Side-chain swaps in a minibinder against an Erythrobacteraceae DUF4019 domain-containing protein

Target, the DUF4019 domain-containing protein: MISRVLLAVFGAFALAACNPMENLEQSEARIAQYEKAYSSGNSDALWRLSGEKLREVTPREDFDNLVTVFSSRLGKIESSERSSFNVNSNNGVTQTVIVMNTEFEQGQGTQTYTFFGNGEDMQLVGWNVDSARLAVTVDDLKAVEDVRGEAAAE

Starting binder, 83 residues: SESFRRLRRLIKRVANLNSALKKFPGFPGGAPAILRVYLLQILEAAKTEPDEVLSKMIDKAERRFRQAKAAMEEAGIKPVEDQ

Predicted complex (target, then binder):
């Protein structure tokens, strides 16, 4: 009795948790929606598509500001292609991480999407963009010193 | 000058946050991206704003970094590089 119930529960759990292609398909569908919302300039849609854990740690004003900066420095997404896919199950939690090589209007970058959970419980908990257009460089730091030194000399 | 040394210390705090962000590109809640945006805004403001304004902006960025890191650890979410 218990063995048959455990096998059925384990089998269903194993299919959902040990089927990385299902996680990949679901994640890519979520990413496509997110990218469309971004390129449409729809910060409200991006916020609604973000999971509860992302929203808990991210004040709405900061999120809107991030979207504004991404749009102004990178422009719209022209294309993206998955460069990596990783599914881990730690502490009873499934984490799916997708990296997308992304061509923006203003330059190339990478997007990292982090999902928590499986199936209908899957939620987006992280969205990161890395690009030379967003980098803080040594030249940026030096430029501040030059401008402040030039103003002081006047 | 003392004013310039004070500015350089503030800029060093920005550089330290930037370096810390590079270690954790997969932080949840978009924290690395949000903090990078803060750093860009701080550097733009640093060209014209008083050191007190910069210090408050940097305090906010450092607080957000600690909050994001704590939230990740509590949620059991791991950066990609740390697996």
């Amino acid at each position: 009795m218990i063995s048959r119930v455990l096998l059925a529960v384990f089998g269903a759990f194993a299919l959902a948790a040990c089927n990385p292609m299902e996680n990949l398909e679901q994640s890519e569908a979520r990413i496509a929606q997110y990218e469309k919302a971004y390129s449409s300039g729809n910060s409200d849609a991006l916020w609604r598509l973000s999971g509860e854990k992302l929203r808990e740690v991210t004040p709405r004003e900061d999120f809107d500001n991030l979207v504004t900066v991404f749009s102004s420095r990178l422009g719209k997404i022209e294309s993206s292609e998955r460069s990596s896919f990783n599914v881990n199950s730690n502490n009873g939690v499934t984490q799916t991480v997708i990296v997308m090589n992304t061509e923006f209007e203003q330059g190339q970058g990478t997007q990292t999407y982090t999902f928590f959970g499986n199936g209908e419980d899957m939620q987006l908990v992280g969205w990161n963009v890395d690009s030379a257009r967003l980098a803080v460089t040594v030249d940026d730091l030096k430029a501040v010193e030059d401008v402040r030194g030039e103003a002081a000399a006047e | 000058s003392e004013s310039f040394r004070r500015l350089r210390r503030l800029i060093k705090r920005v550089a330290n946050l930037n370096s810390a962000l590079k270690k954790f590109p997969g932080f949840p809640g978009g924290a690395p991206a949000i903090l990078r945006v803060y750093l860009l805004q701080i550097l733009e403001a640093a060209k014209t704003e008083p050191d007190e304004v910069l210090s408050k902006m940097i305090d906010k960025a450092e607080r957000r970094f600690r909050q994001a890191k704590a939230a990740m650890e509590e949620a059991g979410i791991k950066p990609v590089e740390d697996q």

The site spanned three parts of the target. A helical face carrying Asp62, Leu66, Val69 and Phe70 met binder helix 2, with Asp62 also pairing with helix 3. A strand running from Val125 to Asp130 formed hydrogen bonds with the start of helix 2 and the preceding loop. A largely helical stretch from Leu134 to Arg148 lay against helices 1 and 2. All structures and outcomes described here were predicted by computation, and none was measured in an experiment.

Round 1. The starting binder, as the first lead, received glycine in place of Pro32, a helix 2 residue that grazed target Asn128. Predicted binding was unchanged. Glycine kept the same faint contact, suggesting that the proline ring contributed little there.

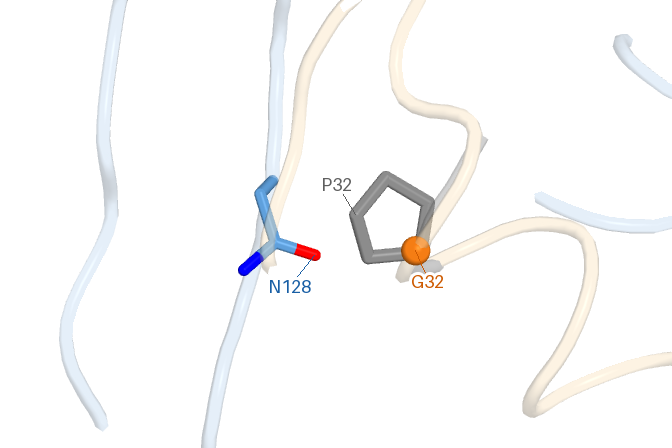
Glycine in place of Pro32 near target Asn128, with the old side chain gray, the new residue orange and target residues blue. Each close-up shows one of several predicted models, with close polar atoms joined by dashes; a bond that most other predictions lack is treated as absent in the text.

Round 2. Lysine went in place of Arg8 in helix 1, and leucine in place of loop residue Phe27. The originals had brushed target Glu145 and Gly126, respectively. The pair left predicted binding where it was. Lys8 preserved the positive charge and rested against Glu145, while Leu27 made no lasting contact.

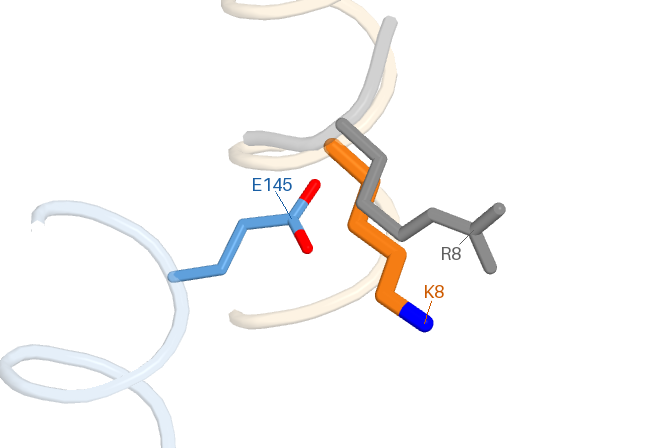
Lysine in place of Arg8, with target Glu145.

Round 3. Glutamate was put in place of Pro25, a loop residue at the fringe of target Asn128, and tyrosine in place of Arg64, which formed a salt bridge from helix 3 to target Asp62. No change in predicted binding followed. Glu25 sat near the like charge of target Asp130, Tyr64 only skimmed target Val57, and binder Gly29 lost its hydrogen bonds to the target. The contacts did not explain why these losses were tolerated.

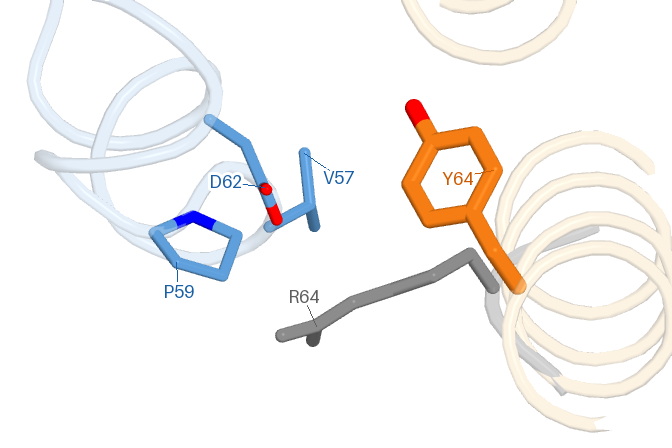
Tyrosine in place of Arg64, with target Val57, Pro59 and Asp62.

Round 4. Leucine in place of Phe27, which lightly touched target Gly126, was tested alone. Predicted binding held steady. Leu27 again found no stable partner, so the aromatic ring appeared dispensable. Elsewhere, binder Tyr38 parted from target Asp62, and binder Leu40 from target Arg73.

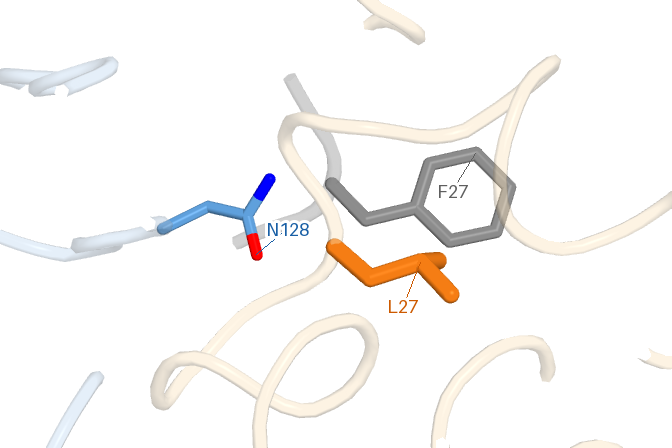
Leucine in place of Phe27, with target Asn128.

Round 5. Helix 2 received aspartate in place of Gln41, which had marginal contact with target Asn65 and Val69. The swap made no difference to predicted binding. Asp41 formed a hydrogen bond with Asn65, but such a bond may do little more than replace one to water.

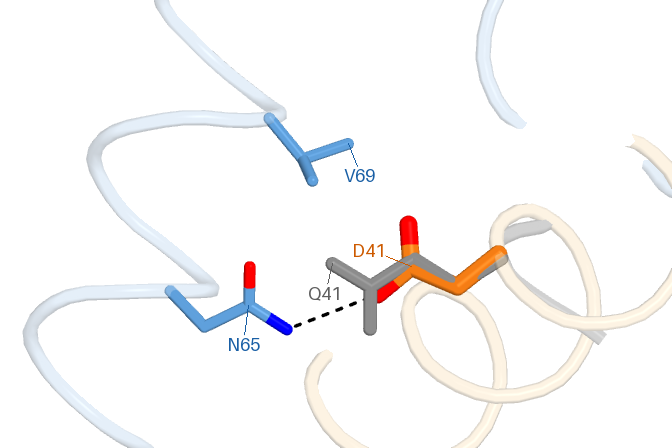
Aspartate in place of Gln41, with target Asn65 and Val69.

Round 6. Arginine was introduced in place of Lys78, a loop residue with no regular target partner. Predicted binding stayed level. Arg78 just reached target Gln95, consistent with a conservative swap at the edge of the site.

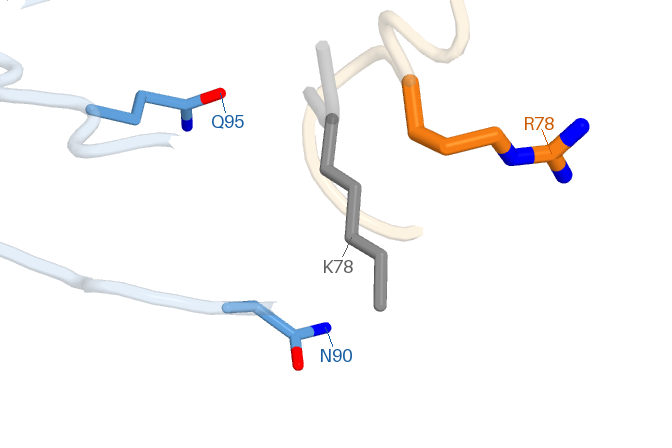
Arginine in place of Lys78, with target Asn90 and Gln95.

Round 7. Asparagine in place of Gly30 was combined with alanine in place of Leu40. The loop glycine had loosely adjoined target Leu66 and Val125 to Trp127, while the helix 2 leucine lay against target Arg73, Leu134 and Val136. Predicted binding was unaltered. Asn30 pressed against target Leu54 and Leu66 and formed a hydrogen bond to the Trp127 backbone, whereas Ala40 kept only a trace of contact with Val136. A gain in the loop may have offset a loss in the helix.

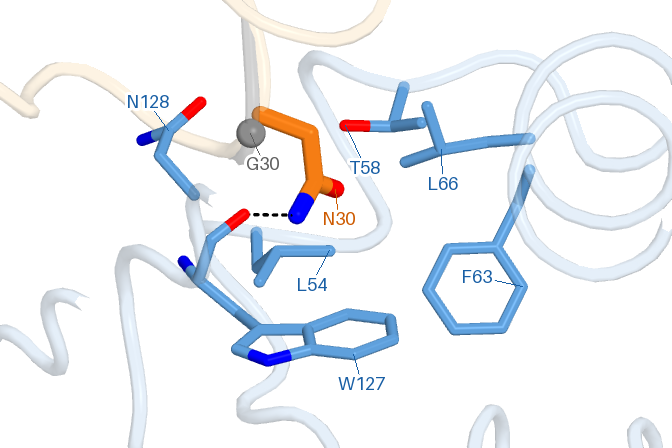
Asparagine in place of Gly30, with target Leu54, Thr58, Phe63, Leu66, Trp127 and Asn128.

Round 8. Two loop swaps were made: leucine in place of Pro25, which grazed target Asn128, and isoleucine in place of Val80, which had no consistent contact. Together they had no effect on predicted binding. Ile80 reached target Val97, but Leu25 found no partner and binder Gly29 again lost its hydrogen bonds, perhaps canceling the added packing.

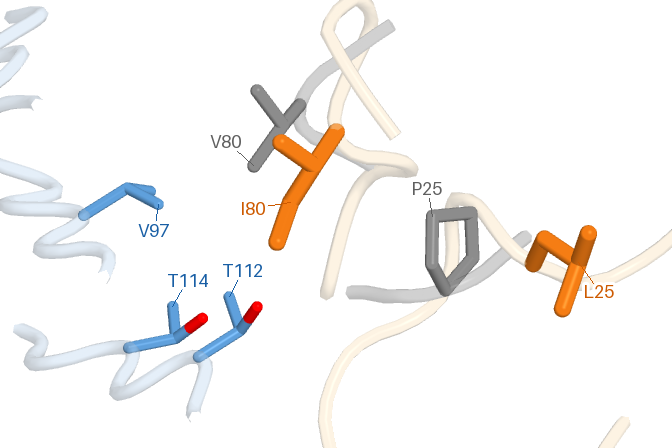
Isoleucine in place of Val80 and leucine in place of Pro25, with target Val97, Thr112 and Thr114.

Round 9. Helix 1 received phenylalanine in place of Leu7, which rested on target Arg148. Predicted binding improved, and this design became the current lead. Phe7 spread across target Val144, Glu145 and Arg148, while binder Ile11 and Ala46 gave up Val144. The broad ring probably covered the valine and the nonpolar stems of the charged side chains better than leucine had.

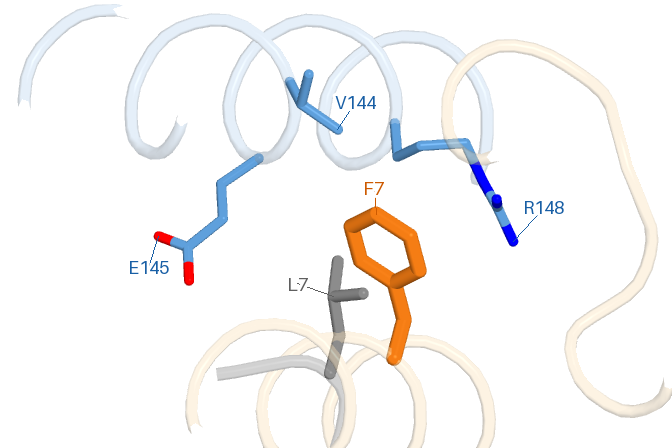
Phenylalanine in place of Leu7, with target Val144, Glu145 and Arg148.

Round 10. With Phe7 retained, methionine was put in place of Ala31, a helix 2 residue without a lasting target contact. Predicted binding matched that of the current lead. Met31 only brushed target Val57, probably burying too little surface to matter.

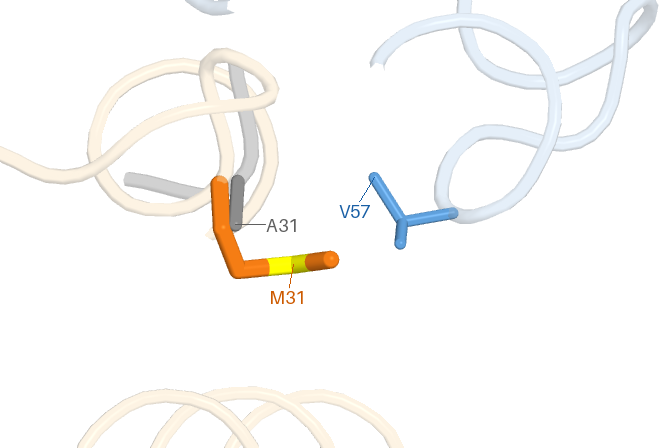
Methionine in place of Ala31, with target Val57.

Round 11. Tyrosine went in place of Val37, which sat against target Val69 from helix 2. This reduced predicted binding. Tyr37 contacted both Asn65 and Val69, but binder Leu40 lost its hold on target Arg73 and Leu134. The ring may have been too bulky for the closely apposed helices, disturbing the packing a turn away.

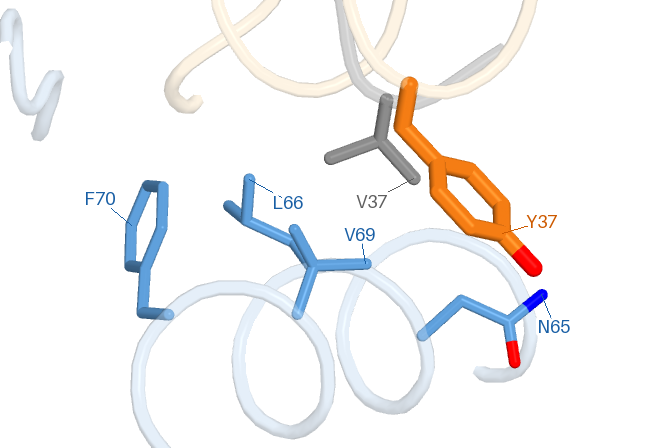
Tyrosine in place of Val37, with target Asn65, Leu66, Val69 and Phe70.

Round 12. Alanine in place of Gly30 was paired with asparagine in place of Asp51. The glycine had lightly touched target Leu66 and Val125 to Trp127, and the helix 3 aspartate formed a salt bridge with target Arg148. Predicted binding improved greatly, and the current lead now carried both swaps along with Phe7. Ala30 skimmed target Thr58, Leu66, Trp127 and Asn128, and Asn51 held Arg148 by a hydrogen bond. The binder also shifted: Phe7 left its earlier partners for target Leu141, and binder Phe4 gained Leu141 and Glu145. Better hydrophobic burial in this pose may explain the gain, although neither swap could be credited separately.

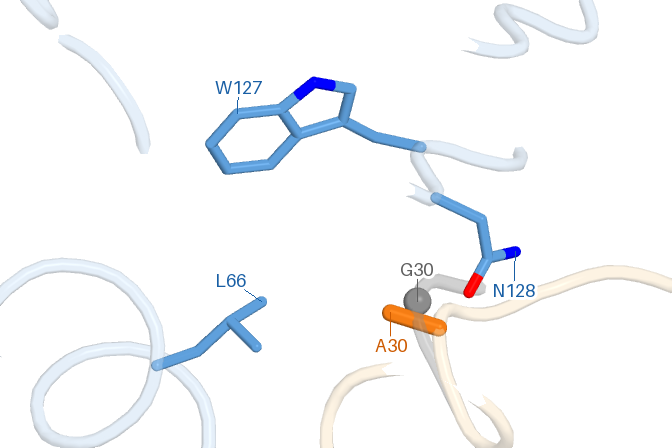
Alanine in place of Gly30, with target Leu66, Trp127 and Asn128.

Round 13. Helix 2 received glycine in place of Arg36, the salt-bridge partner of target Asp130, and proline in place of Lys47, which lay on target Val144. Predicted binding was unchanged from the current lead. Gly36 only grazed target Leu134 and Val136, and Pro47 stayed on Val144. A new salt bridge between binder Glu44 and target Arg73 may have made up for the lost one.

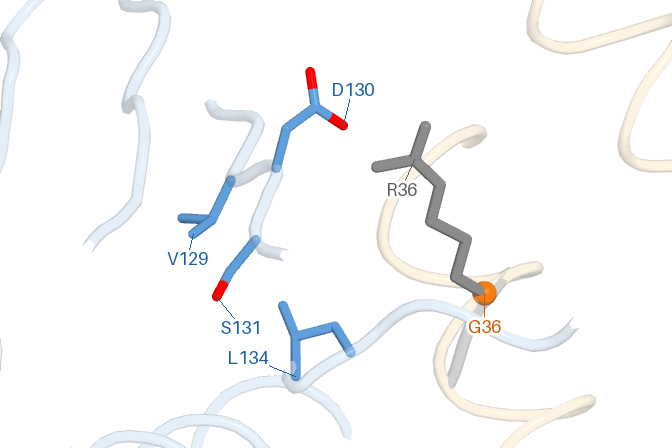
Glycine in place of Arg36, with target Val129, Asp130, Ser131 and Leu134.

Round 14. Proline in place of Lys47, the neighbor of target Val144, was next tested alone. Predicted binding fell sharply. Pro47 still met Val144, but binder Phe4 and Phe7 both lost target Leu141, with Phe7 returning to Val144 and Glu145. Proline lacks a backbone amide hydrogen and may have distorted the end of helix 2. If so, Gly36 had somehow compensated in round 13, in a way the contacts did not establish.

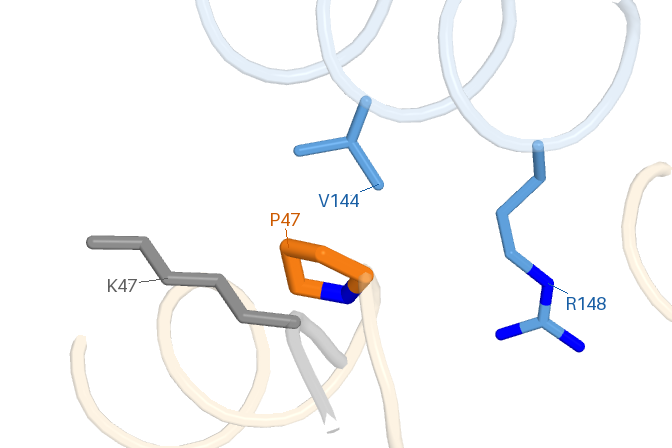
Proline in place of Lys47, with target Val144 and Arg148.

Round 15. Methionine was put in place of Phe4, and asparagine in place of Leu40. From helix 1, the phenylalanine had covered target Leu141, Val144, Glu145, Arg148 and Glu150, while the leucine lay against target Arg73, Leu134 and Val136. A large reduction in predicted binding resulted. Met4 met only Arg148 and Gly149, Asn40 traded its packing for hydrogen bonds to Arg73 and the Leu134 backbone, and binder Phe7 and Arg8 left Leu141. Lost hydrophobic contact was a likely cause, though it could not be assigned to either swap.

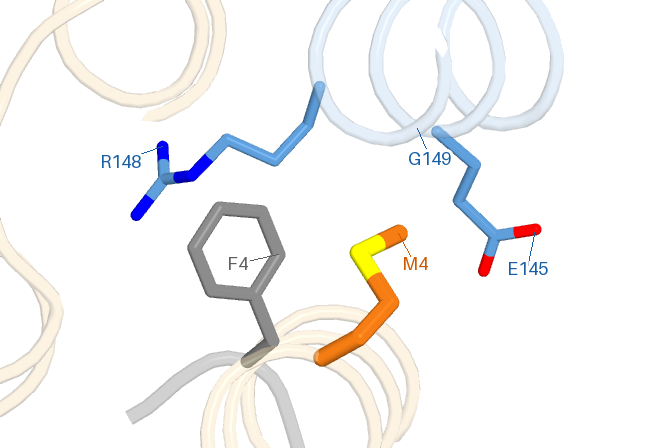
Methionine in place of Phe4, with target Glu145, Arg148 and Gly149, and the old binder laid onto the new pose.

Round 16. Methionine in place of Phe4, whose ring spanned the target from Leu141 to Glu150, was combined with asparagine in place of Ala33. That helix 2 alanine nestled against target Leu66 and Phe70, with a backbone hydrogen bond to Asn128. Predicted binding was greatly reduced. Asn33 kept the hydrophobic neighbors and bonded to the target Val129 backbone, but the binder shifted. Met4 again met only Arg148 and Gly149, and binder Phe7 and Arg8 again left Leu141, suggesting that Phe4 had helped to hold helix 1 there.

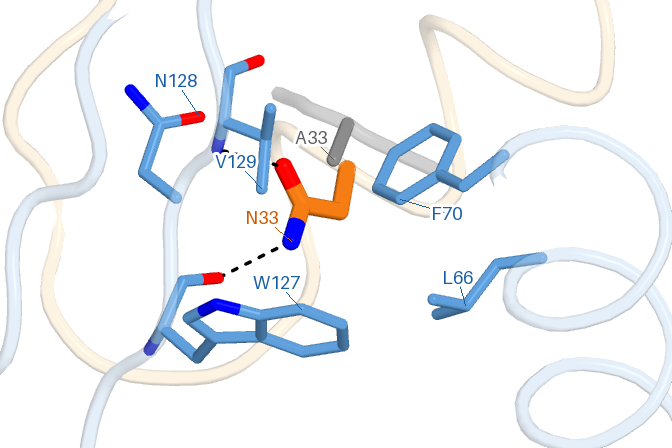
Asparagine in place of Ala33, with target Leu66, Phe70, Trp127, Asn128 and Val129.

Round 17. Glutamate went in place of Ser3, a helix 1 residue clear of the target, and asparagine in place of Ala33, which adjoined target Leu66, Phe70 and Asn128. Predicted binding was reduced. Glu3 made no steady contact, while Asn33 again bonded to the target Val129 backbone. The pose moved, and binder Phe4 lost target Leu141, Glu145 and Glu150. A larger, polar residue in the snug Ala33 site was the likelier cause, although it was never tested alone.

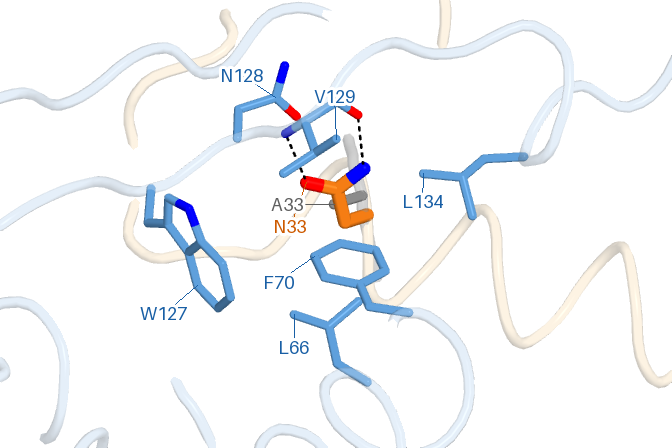
Asparagine in place of Ala33, with target Leu66, Phe70, Trp127, Asn128, Val129 and Leu134.

The best design overall came from round 12 and differed from the start by Phe7, Ala30 and Asn51. Its predicted binding was greatly improved over the starting binder, and its interface was modelled with confidence.

Final binder: SESFRRFRRLIKRVANLNSALKKFPGFPGAAPAILRVYLLQILEAAKTEPNEVLSKMIDKAERRFRQAKAAMEEAGIKPVEDQ

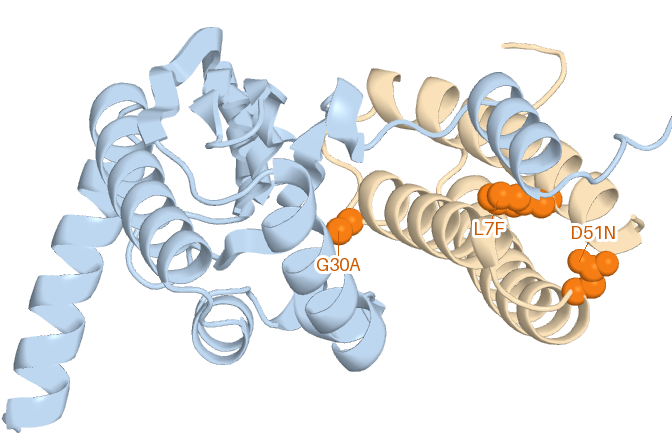
The whole final complex, with the target pale blue, the binder pale orange and the side chains that differ from the start as orange spheres.

Against this target, the predictions favored aromatic side chains at binder positions 4 and 7, covering the target helix around Leu141. Along helix 2, they favored compact nonpolar residues, Ala33 and Val37, against target Leu66, Val69 and Phe70. Leu40 and Leu43 supplied further hydrophobic contact around target Val136, although alanine at position 40 was tolerated alongside Asn30. Ala30 beside the target strand and a neutral hydrogen-bonding Asn51 at target Arg148 were favored as a pair. Added contacts at binder positions 31, 41 and 78 brought no predicted benefit, and the salt bridges from Arg36, Asp51 and Arg64 could each be lost in combination with another swap. The predictions argued against a bulky ring at position 37 and a proline introduced alone at 47. From paired swaps only, they also disfavored methionine at 4 and asparagine at 33 or 40, all in designs that loosened the hold of helix 1 on target Leu141.